User: The target is a lipocalin family protein from Gordonia.

Target sequence: MTRRAHRTWAAAMCALALATGAGAGAAVAAPSGGGPAPVPRVELDRYLGTWHQLAAVPAPFNLVCARDTTARYSATDDGEVSVRNSCTTWAGTPNTITGRATVLDRETGAQLRVRFPGVPNWDQSEKVPNYIVVGLDPDYAWAVVTDPSRRSGFVLARTPALERADWTAVRAAIAAAGQSDCTYFTSPATGGLSGIAPLCTTPR

Starting nanobody, numbered sequentially along the chain: QVQLVESGGGLVQVGGSLRLSCVVSGSIFRIAEVGWYRQAPGKRREMVADIFVDGDKNYAGSVKGRFTISRDNAKKTSYLQMNNVKPEDTGVYYCRLIYYKEYWGQGTQVTVSS

Backbone model:
Amino acid sequence: MTRRAHRTWAAAMCALALATGAGAGAAVAAPSGGGPAPVPRVELDRYLGTWHQLAAVPAPFNLVCARDTTARYSATDDGEVSVRNSCTTWAGTPNTITGRATVLDRETGAQLRVRFPGVPNWDQSEKVPNYIVVGLDPDYAWAVVTDPSRRSGFVLARTPALERADWTAVRAAIAAAGQSDCTYFTSPATGGLSGIAPLCTTPR
Amino acid sequence: QVQLVESGGGLVQVGGSLRLSCVVSGSIFRIAEVGWYRQAPGKRREMVADIFVDGDKNYAGSVKGRFTISRDNAKKTSYLQMNNVKPEDTGVYYCRLIYYKEYWGQGTQVTVSS
Repeated sequence: MTRRAHRTWAAAMCALALATGAGAGAAVAAPSGGGPAPVPRVELDRYLGTWHQLAAVPAPFNLVCARDTTARYSATDDGEVSVRNSCTTWAGTPNTITGRATVLDRETGAQLRVRFPGVPNWDQSEKVPNYIVVGLDPDYAWAVVTDPSRRSGFVLARTPALERADWTAVRAAIAAAGQSDCTYFTSPATGGLSGIAPLCTTPR
Repeated sequence: QVQLVESGGGLVQVGGSLRLSCVVSGSIFRIAEVGWYRQAPGKRREMVADIFVDGDKNYAGSVKGRFTISRDNAKKTSYLQMNNVKPEDTGVYYCRLIYYKEYWGQGTQVTVSS
């Protein structure tokens, strides 16, 4: 019972992170209709640590998380990344899942495959990225991530809130990736935004 | 401004112990994540240990069971206790702080001699 509910939560969080794990810093996507271009470079050691989700493209199964959605990335012994996704559910209880990510593109470091044990997308090819960094602050204060199909996405930041100038850069990265900030919804966080609204309706 | 100053490095014999300290100037220490990283000559910088705001810790497999990370919020200081050191532990050790953005210290040299 709990494993199936946790799989659904994991799929919601993972697929939000993983289906949105399809996401560049200043790098421009190949405009010829291919998948979104990754940022030119992600230095993995600088990408580790905790990220707060500030906005995301909703998916049906990620409605489990009400607020305080975070991703925690840590190095593993085998050169992979440990992924710990957490949130507070609508029932007010903590929800946490741990998985792994592999960097698929050594040239950029910006294309990863994230996987969680027992989650349905676990069976997909390990060579197809589901986490593409398409926007990254030069000081690693925020990141924008999407998937090859652009049907998912999320905005990560080191703190639960961003300044206006950072949001402007985030929205530019979303647009450069071929997405609309009207498909992103704000993610409530303690110390951040309190409501859920289309990102395009928030003040600029 | 936020400044990070590492200390406690030096020469240590194989199997010995050393304690590194990272003192942070500035008010963000209590709410920041702290990491210790190291770089040997000619190698990439690697994570050694992290301690998160909630107190959770993570270690590289090569140091697990030998090194211990801690933080003292009152002293704005993180410690890395290095026990049973090995030659491969030789390198420059950096303190990293993450809040709004990352901050790095200048590093302290640790040299393990046989």

All structures and binding effects here come from computation rather than measurement.

Describe how the nanobody with p.Asp54Tyr and p.Tyr99Gln binds compared with the starting design, our reference.

Reply: It is predicted to bind far more weakly, so the reference stays. Binder Asp54 normally forms a salt bridge with target Arg72, and binder Tyr99 rests against target Thr159. Losing either could matter, but the variant has no reliable pose to show which.

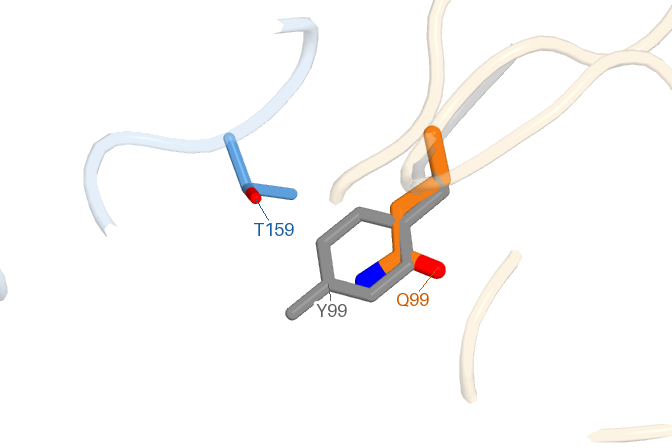
The p.Tyr99Gln site near target Thr159, with the variant overlaid on the earlier pose, the old side chain gray, the new one orange and target residues blue. Only one of the repeated predictions is pictured each time, with dashes for its possible hydrogen bonds; the text goes by what most predictions agree on, which may be fewer bonds.

User: I'm thinking about p.Asp56Ser with p.Tyr99Gln. Worth it?

Reply: Probably not; binding is predicted to fall. Binder Asp56 pairs with target Arg72 and Arg84, whereas neutral serine keeps only a hydrogen bond to Arg72. Binder Gln99 merely grazes target Arg158 and Thr159. Both sites lose contact, so neither takes the blame alone.

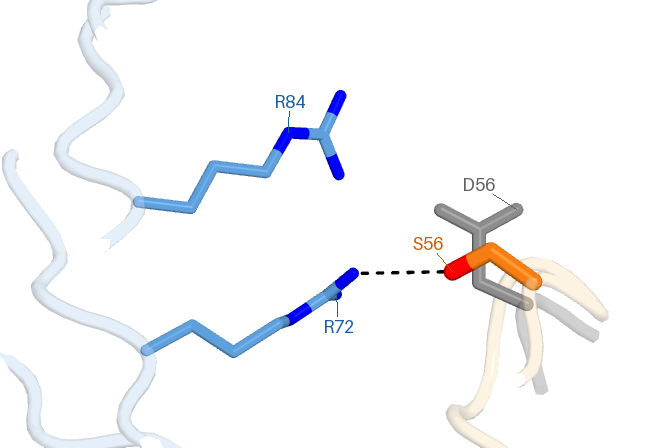
The p.Asp56Ser site with target Arg72 and Arg84.

User: If we swap in p.Tyr100Lys, does the binder hold on any differently?

Reply: Yes, it is predicted to hold on better, and becomes the reference. In CDR3, Tyr100 lies against target Ala141 and hydrogen-bonds to target Asp166; lysine instead leans on target Thr159. Its flexible chain may fit this spot more easily, though the contacts don't clearly explain the gain.

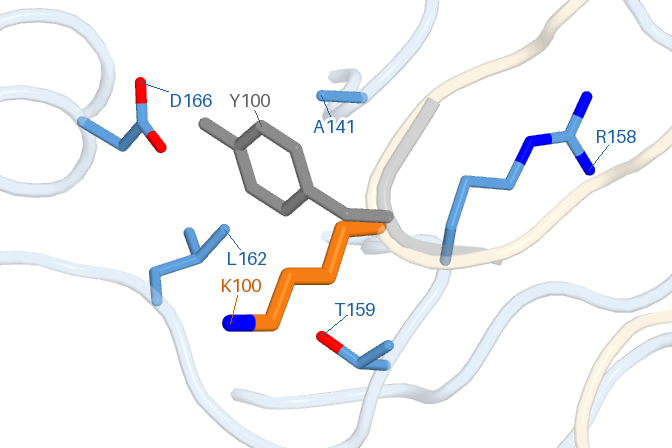
The p.Tyr100Lys site with target Ala141, Arg158, Thr159, Leu162 and Asp166.

User: Is the variant with p.Phe52Gln and p.Lys100Asp a weaker or stronger partner?

Reply: Much weaker, the prediction says, and we drop it. It gives up the binder's Phe52 ring, which lies against target Arg72, and reverses the charge of the residue touching target Thr159. No dependable pose emerges, and either replacement could be responsible.

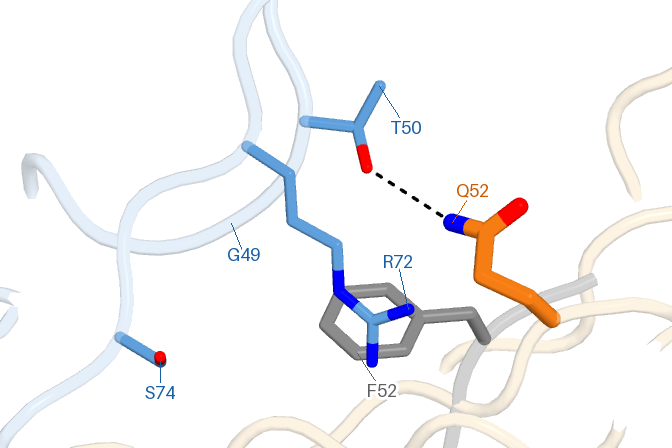
The p.Phe52Gln site with target Gly49, Thr50, Arg72 and Ser74.

User: Are p.Ala32Asn and p.Phe52Tyr together predicted to strengthen binding?

Reply: Yes, the modelled binding is stronger, and both enter the reference. Binder Tyr52 keeps a ring on target Arg72 and adds a hydrogen bond to target Ser74, while binder Asn58 loses its own bond to that serine. Binder position 32 makes no lasting contact before or after. CDR3 contacts shift too, gaining target Tyr140 and Ala141, so the new hydroxyl cannot simply be credited.

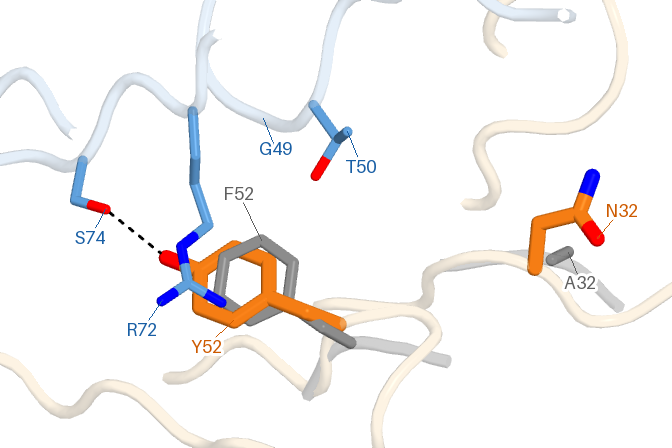
The p.Phe52Tyr and p.Ala32Asn replacements, with target Gly49, Thr50, Arg72 and Ser74.

User: Which direction does affinity move with p.Glu33Leu and p.Tyr52Phe?

Reply: Sharply downward in the prediction, so neither is kept. Binder Glu33 hydrogen-bonds to both the side chain and backbone of target Thr50; leucine cannot, and only brushes target Leu48 and Gly49. Binder Phe52 stays on target Arg72 but loses the bond to Ser74. Since earlier references carry phenylalanine there, losing Glu33 is the likelier cause.

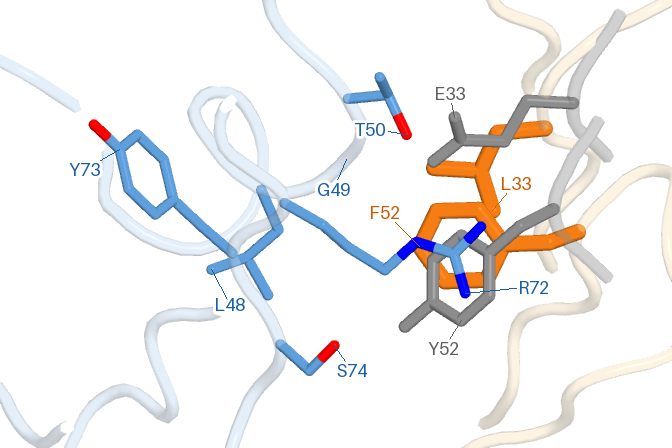
The p.Tyr52Phe and p.Glu33Leu replacements, with target Leu48, Gly49, Thr50, Arg72, Tyr73 and Ser74.

User: Describe how the variant with p.Tyr52Gln and p.Arg96Val compares with the reference.

Reply: It is computed to bind far more weakly and is set aside. Binder Arg96 hydrogen-bonds to the backbone of target Arg46 and Leu48, which valine's side chain cannot do. The binder's ring on target Arg72 also goes. Without a trustworthy pose, the two losses can't be weighed.

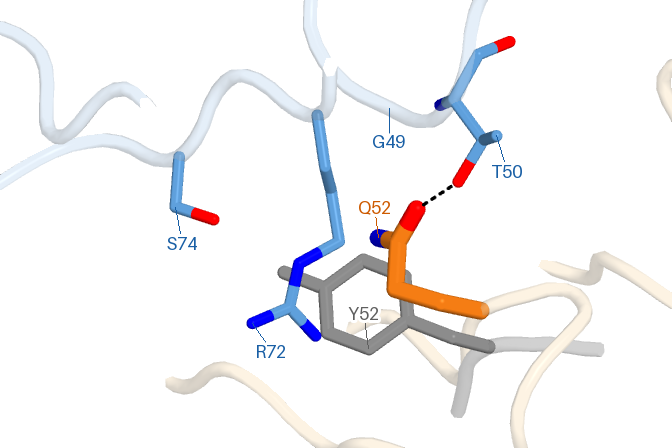
The p.Tyr52Gln site with target Gly49, Thr50, Arg72 and Ser74.

User: What about p.Arg96Phe with p.Ile98Leu? Worth trying?

Reply: Probably not; a large drop is predicted. In the reference, binder Arg96 grips the target backbone and binder Ile98 sits against target Arg158. The variant docks differently, with both new residues on target Pro117 and Leu98 also against target Thr98, Gly99 and Arg100. This suggests the original arrangement has lost an anchor.

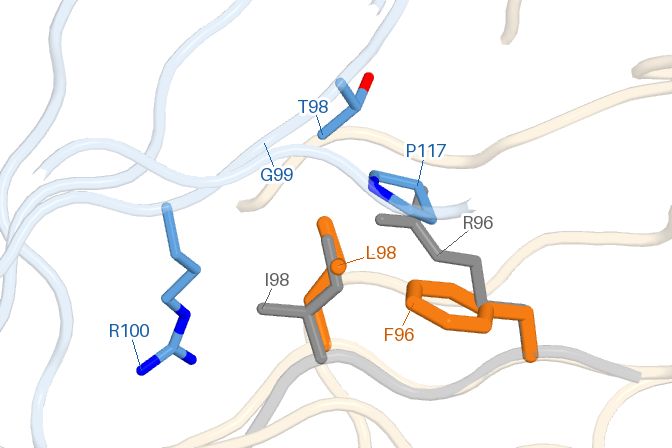
The p.Ile98Leu and p.Arg96Phe replacements near target Thr98, Gly99, Arg100 and Pro117, with the old binder overlaid on the new pose.

User: With p.Phe29Ser and p.Glu102Val, does the binder's hold change?

Reply: Yes, it is expected to tighten, and this becomes the reference. Binder Val102 gives up glutamate's salt bridge to target Arg46, but still touches target Tyr140 and keeps a backbone-to-backbone hydrogen bond with target Asp139. Binder Trp104 now settles against target Asp45 and Arg46, and binder Arg96 moves one backbone bond from Arg46 to Asp45. That rearrangement may help, although binder position 29 could contribute despite having no steady contact with either side chain.

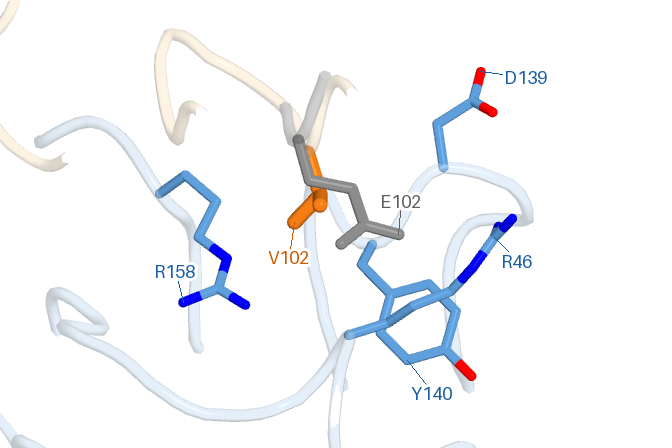
The p.Glu102Val site with target Arg46, Asp139, Tyr140 and Arg158.

User: Does p.Tyr52Glu make a weaker or stronger partner?

Reply: A far weaker one, by prediction, so tyrosine stays. Glutamate forms salt bridges with target Arg72 and Arg84, but the bond to target Ser74 goes. Binder Asp54 loses its own bridge to Arg72, and binder Tyr37 and Met47 lose contact with target Leu48 and Ala75. A flat ring probably suits the face of Arg72 better than another acid competing for its charge.

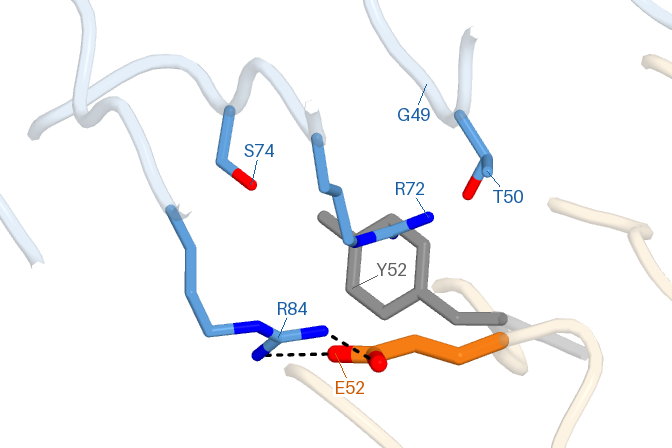
The p.Tyr52Glu site with target Gly49, Thr50, Arg72, Ser74 and Arg84.

User: Is p.Arg30Ser predicted to bind more strongly?

Reply: No, it comes out comparable, and the reference keeps arginine. Neither side chain at this CDR1 position touches the target consistently, which probably explains the indifference.

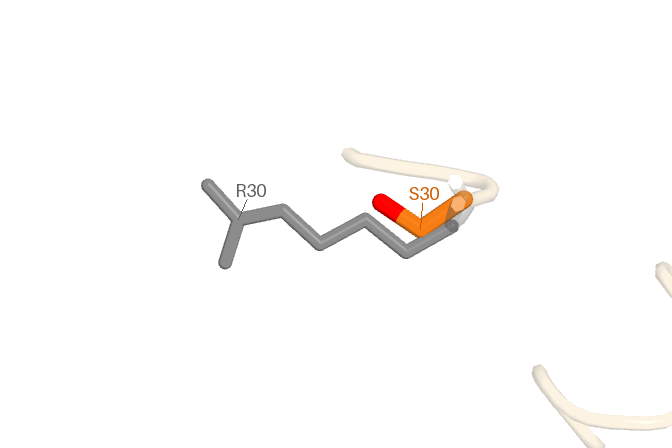
The p.Arg30Ser site, with no target residue near enough to draw.

User: Which way does affinity go with p.Asp56Trp and p.Lys101Arg?

Reply: It is predicted to stay about level, so neither is adopted. Binder Trp56 trades salt bridges with target Arg72 and Arg84 for packing against Arg72, and binder Tyr52 loses its bond to target Ser74. Binder Arg101, like lysine, pairs with target Asp139 and touches Ala141. The Asp56 bridges therefore look replaceable, perhaps because a large ring compensates.

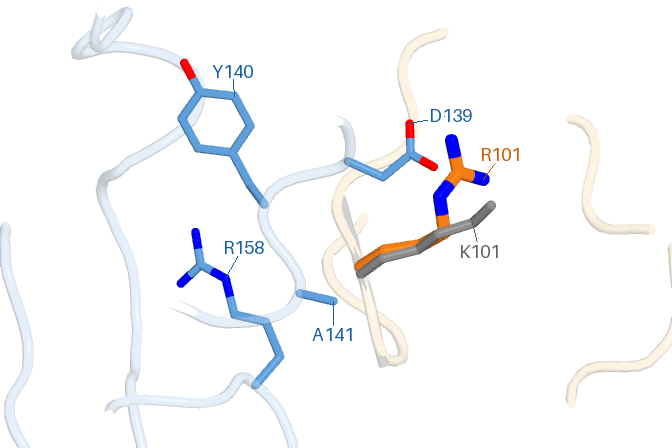
The p.Lys101Arg site with target Asp139, Tyr140, Ala141 and Arg158.

User: Describe binding with p.Tyr52Phe and p.Lys101Arg.

Reply: The variant is modelled to bind much as the reference does and doesn't replace it. Binder Phe52 stays on target Arg72 without bonding to Ser74, while binder Arg101 preserves the bridge to target Asp139. The ring seems to matter more than its hydroxyl, which also supports blaming p.Glu33Leu for the earlier drop.

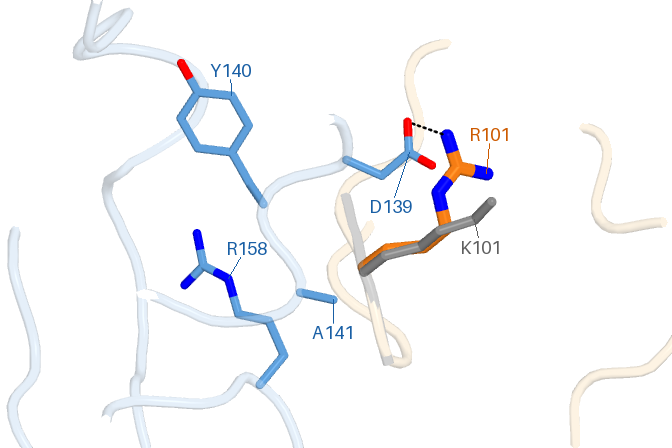
The p.Lys101Arg site beside target Asp139, Tyr140, Ala141 and Arg158.

User: I'm considering p.Arg96Ala. Worth it?

Reply: Probably not; predicted binding falls steeply, so arginine stays. Alanine cannot supply binder Arg96's hydrogen bonds to the backbone of target Asp45 and Leu48, and no convincing pose remains. This single replacement suggests those bonds outweigh any repulsion from nearby target Arg158.

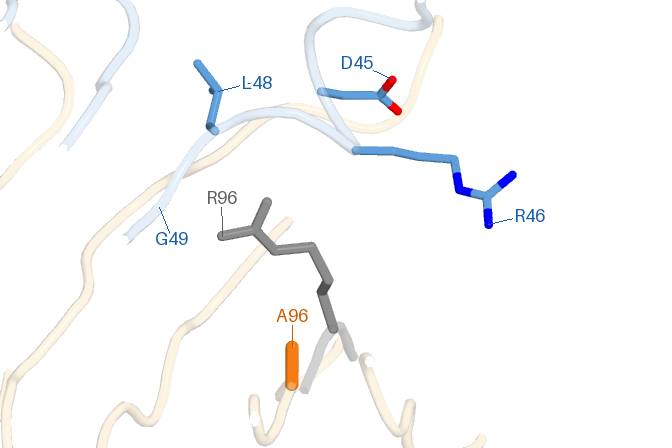
The p.Arg96Ala site with target Asp45, Arg46, Leu48 and Gly49.

User: If we swap in p.Val53Ala, is the hold any different?

Reply: Not really; it is predicted to be about the same, and the reference stands. Although this CDR2 position lies between binder Tyr52 and Asp54, neither valine nor alanine makes a persistent target contact.

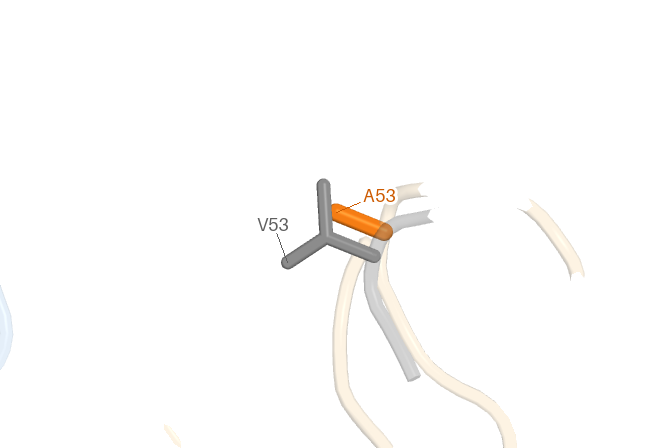
The p.Val53Ala site, with no target residue within drawing range.

User: Which design is best overall, and what does this target want?

Reply: The best carries p.Phe29Ser, p.Ala32Asn, p.Phe52Tyr, p.Tyr100Lys and p.Glu102Val, and is predicted to bind far better than the starting nanobody.

Its sequence: QVQLVESGGGLVQVGGSLRLSCVVSGSISRINEVGWYRQAPGKRREMVADIYVDGDKNYAGSVKGRFTISRDNAKKTSYLQMNNVKPEDTGVYYCRLIYKKVYWGQGTQVTVSS

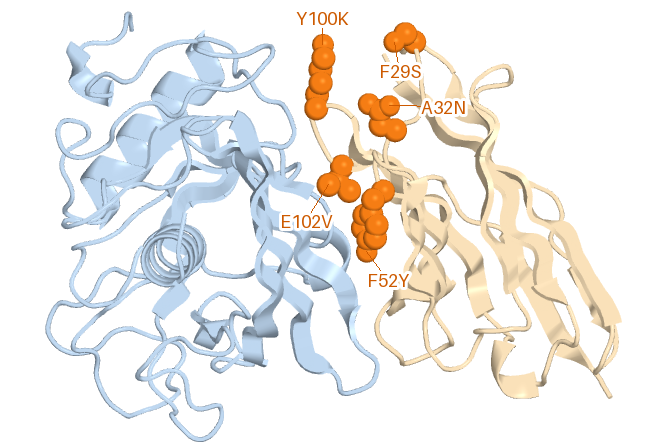
The whole final complex, with the target pale blue, the binder pale orange and side chains that differ from the start as orange spheres.

The predictions favor arginine at binder position 96, bonding to the target backbone around Asp45 and Leu48, and an aromatic ring at binder position 52, against target Arg72. With less certainty, since these changed only in pairs, they favor binder Glu33 for target Thr50 and binder Asp54 for target Arg72. Binder position 56 accepts aspartate or, apparently, tryptophan.

In the binder's CDR3, they favor lysine over tyrosine at 100, accept lysine or arginine at 101 opposite target Asp139, and allow valine at 102 against target Tyr140. Binder positions 30 and 53 tolerate smaller side chains.

They argue against removing binder Arg96, replacing Glu33 with a hydrophobic residue, or trading the ring at 52 for an acid, even one that forms new salt bridges.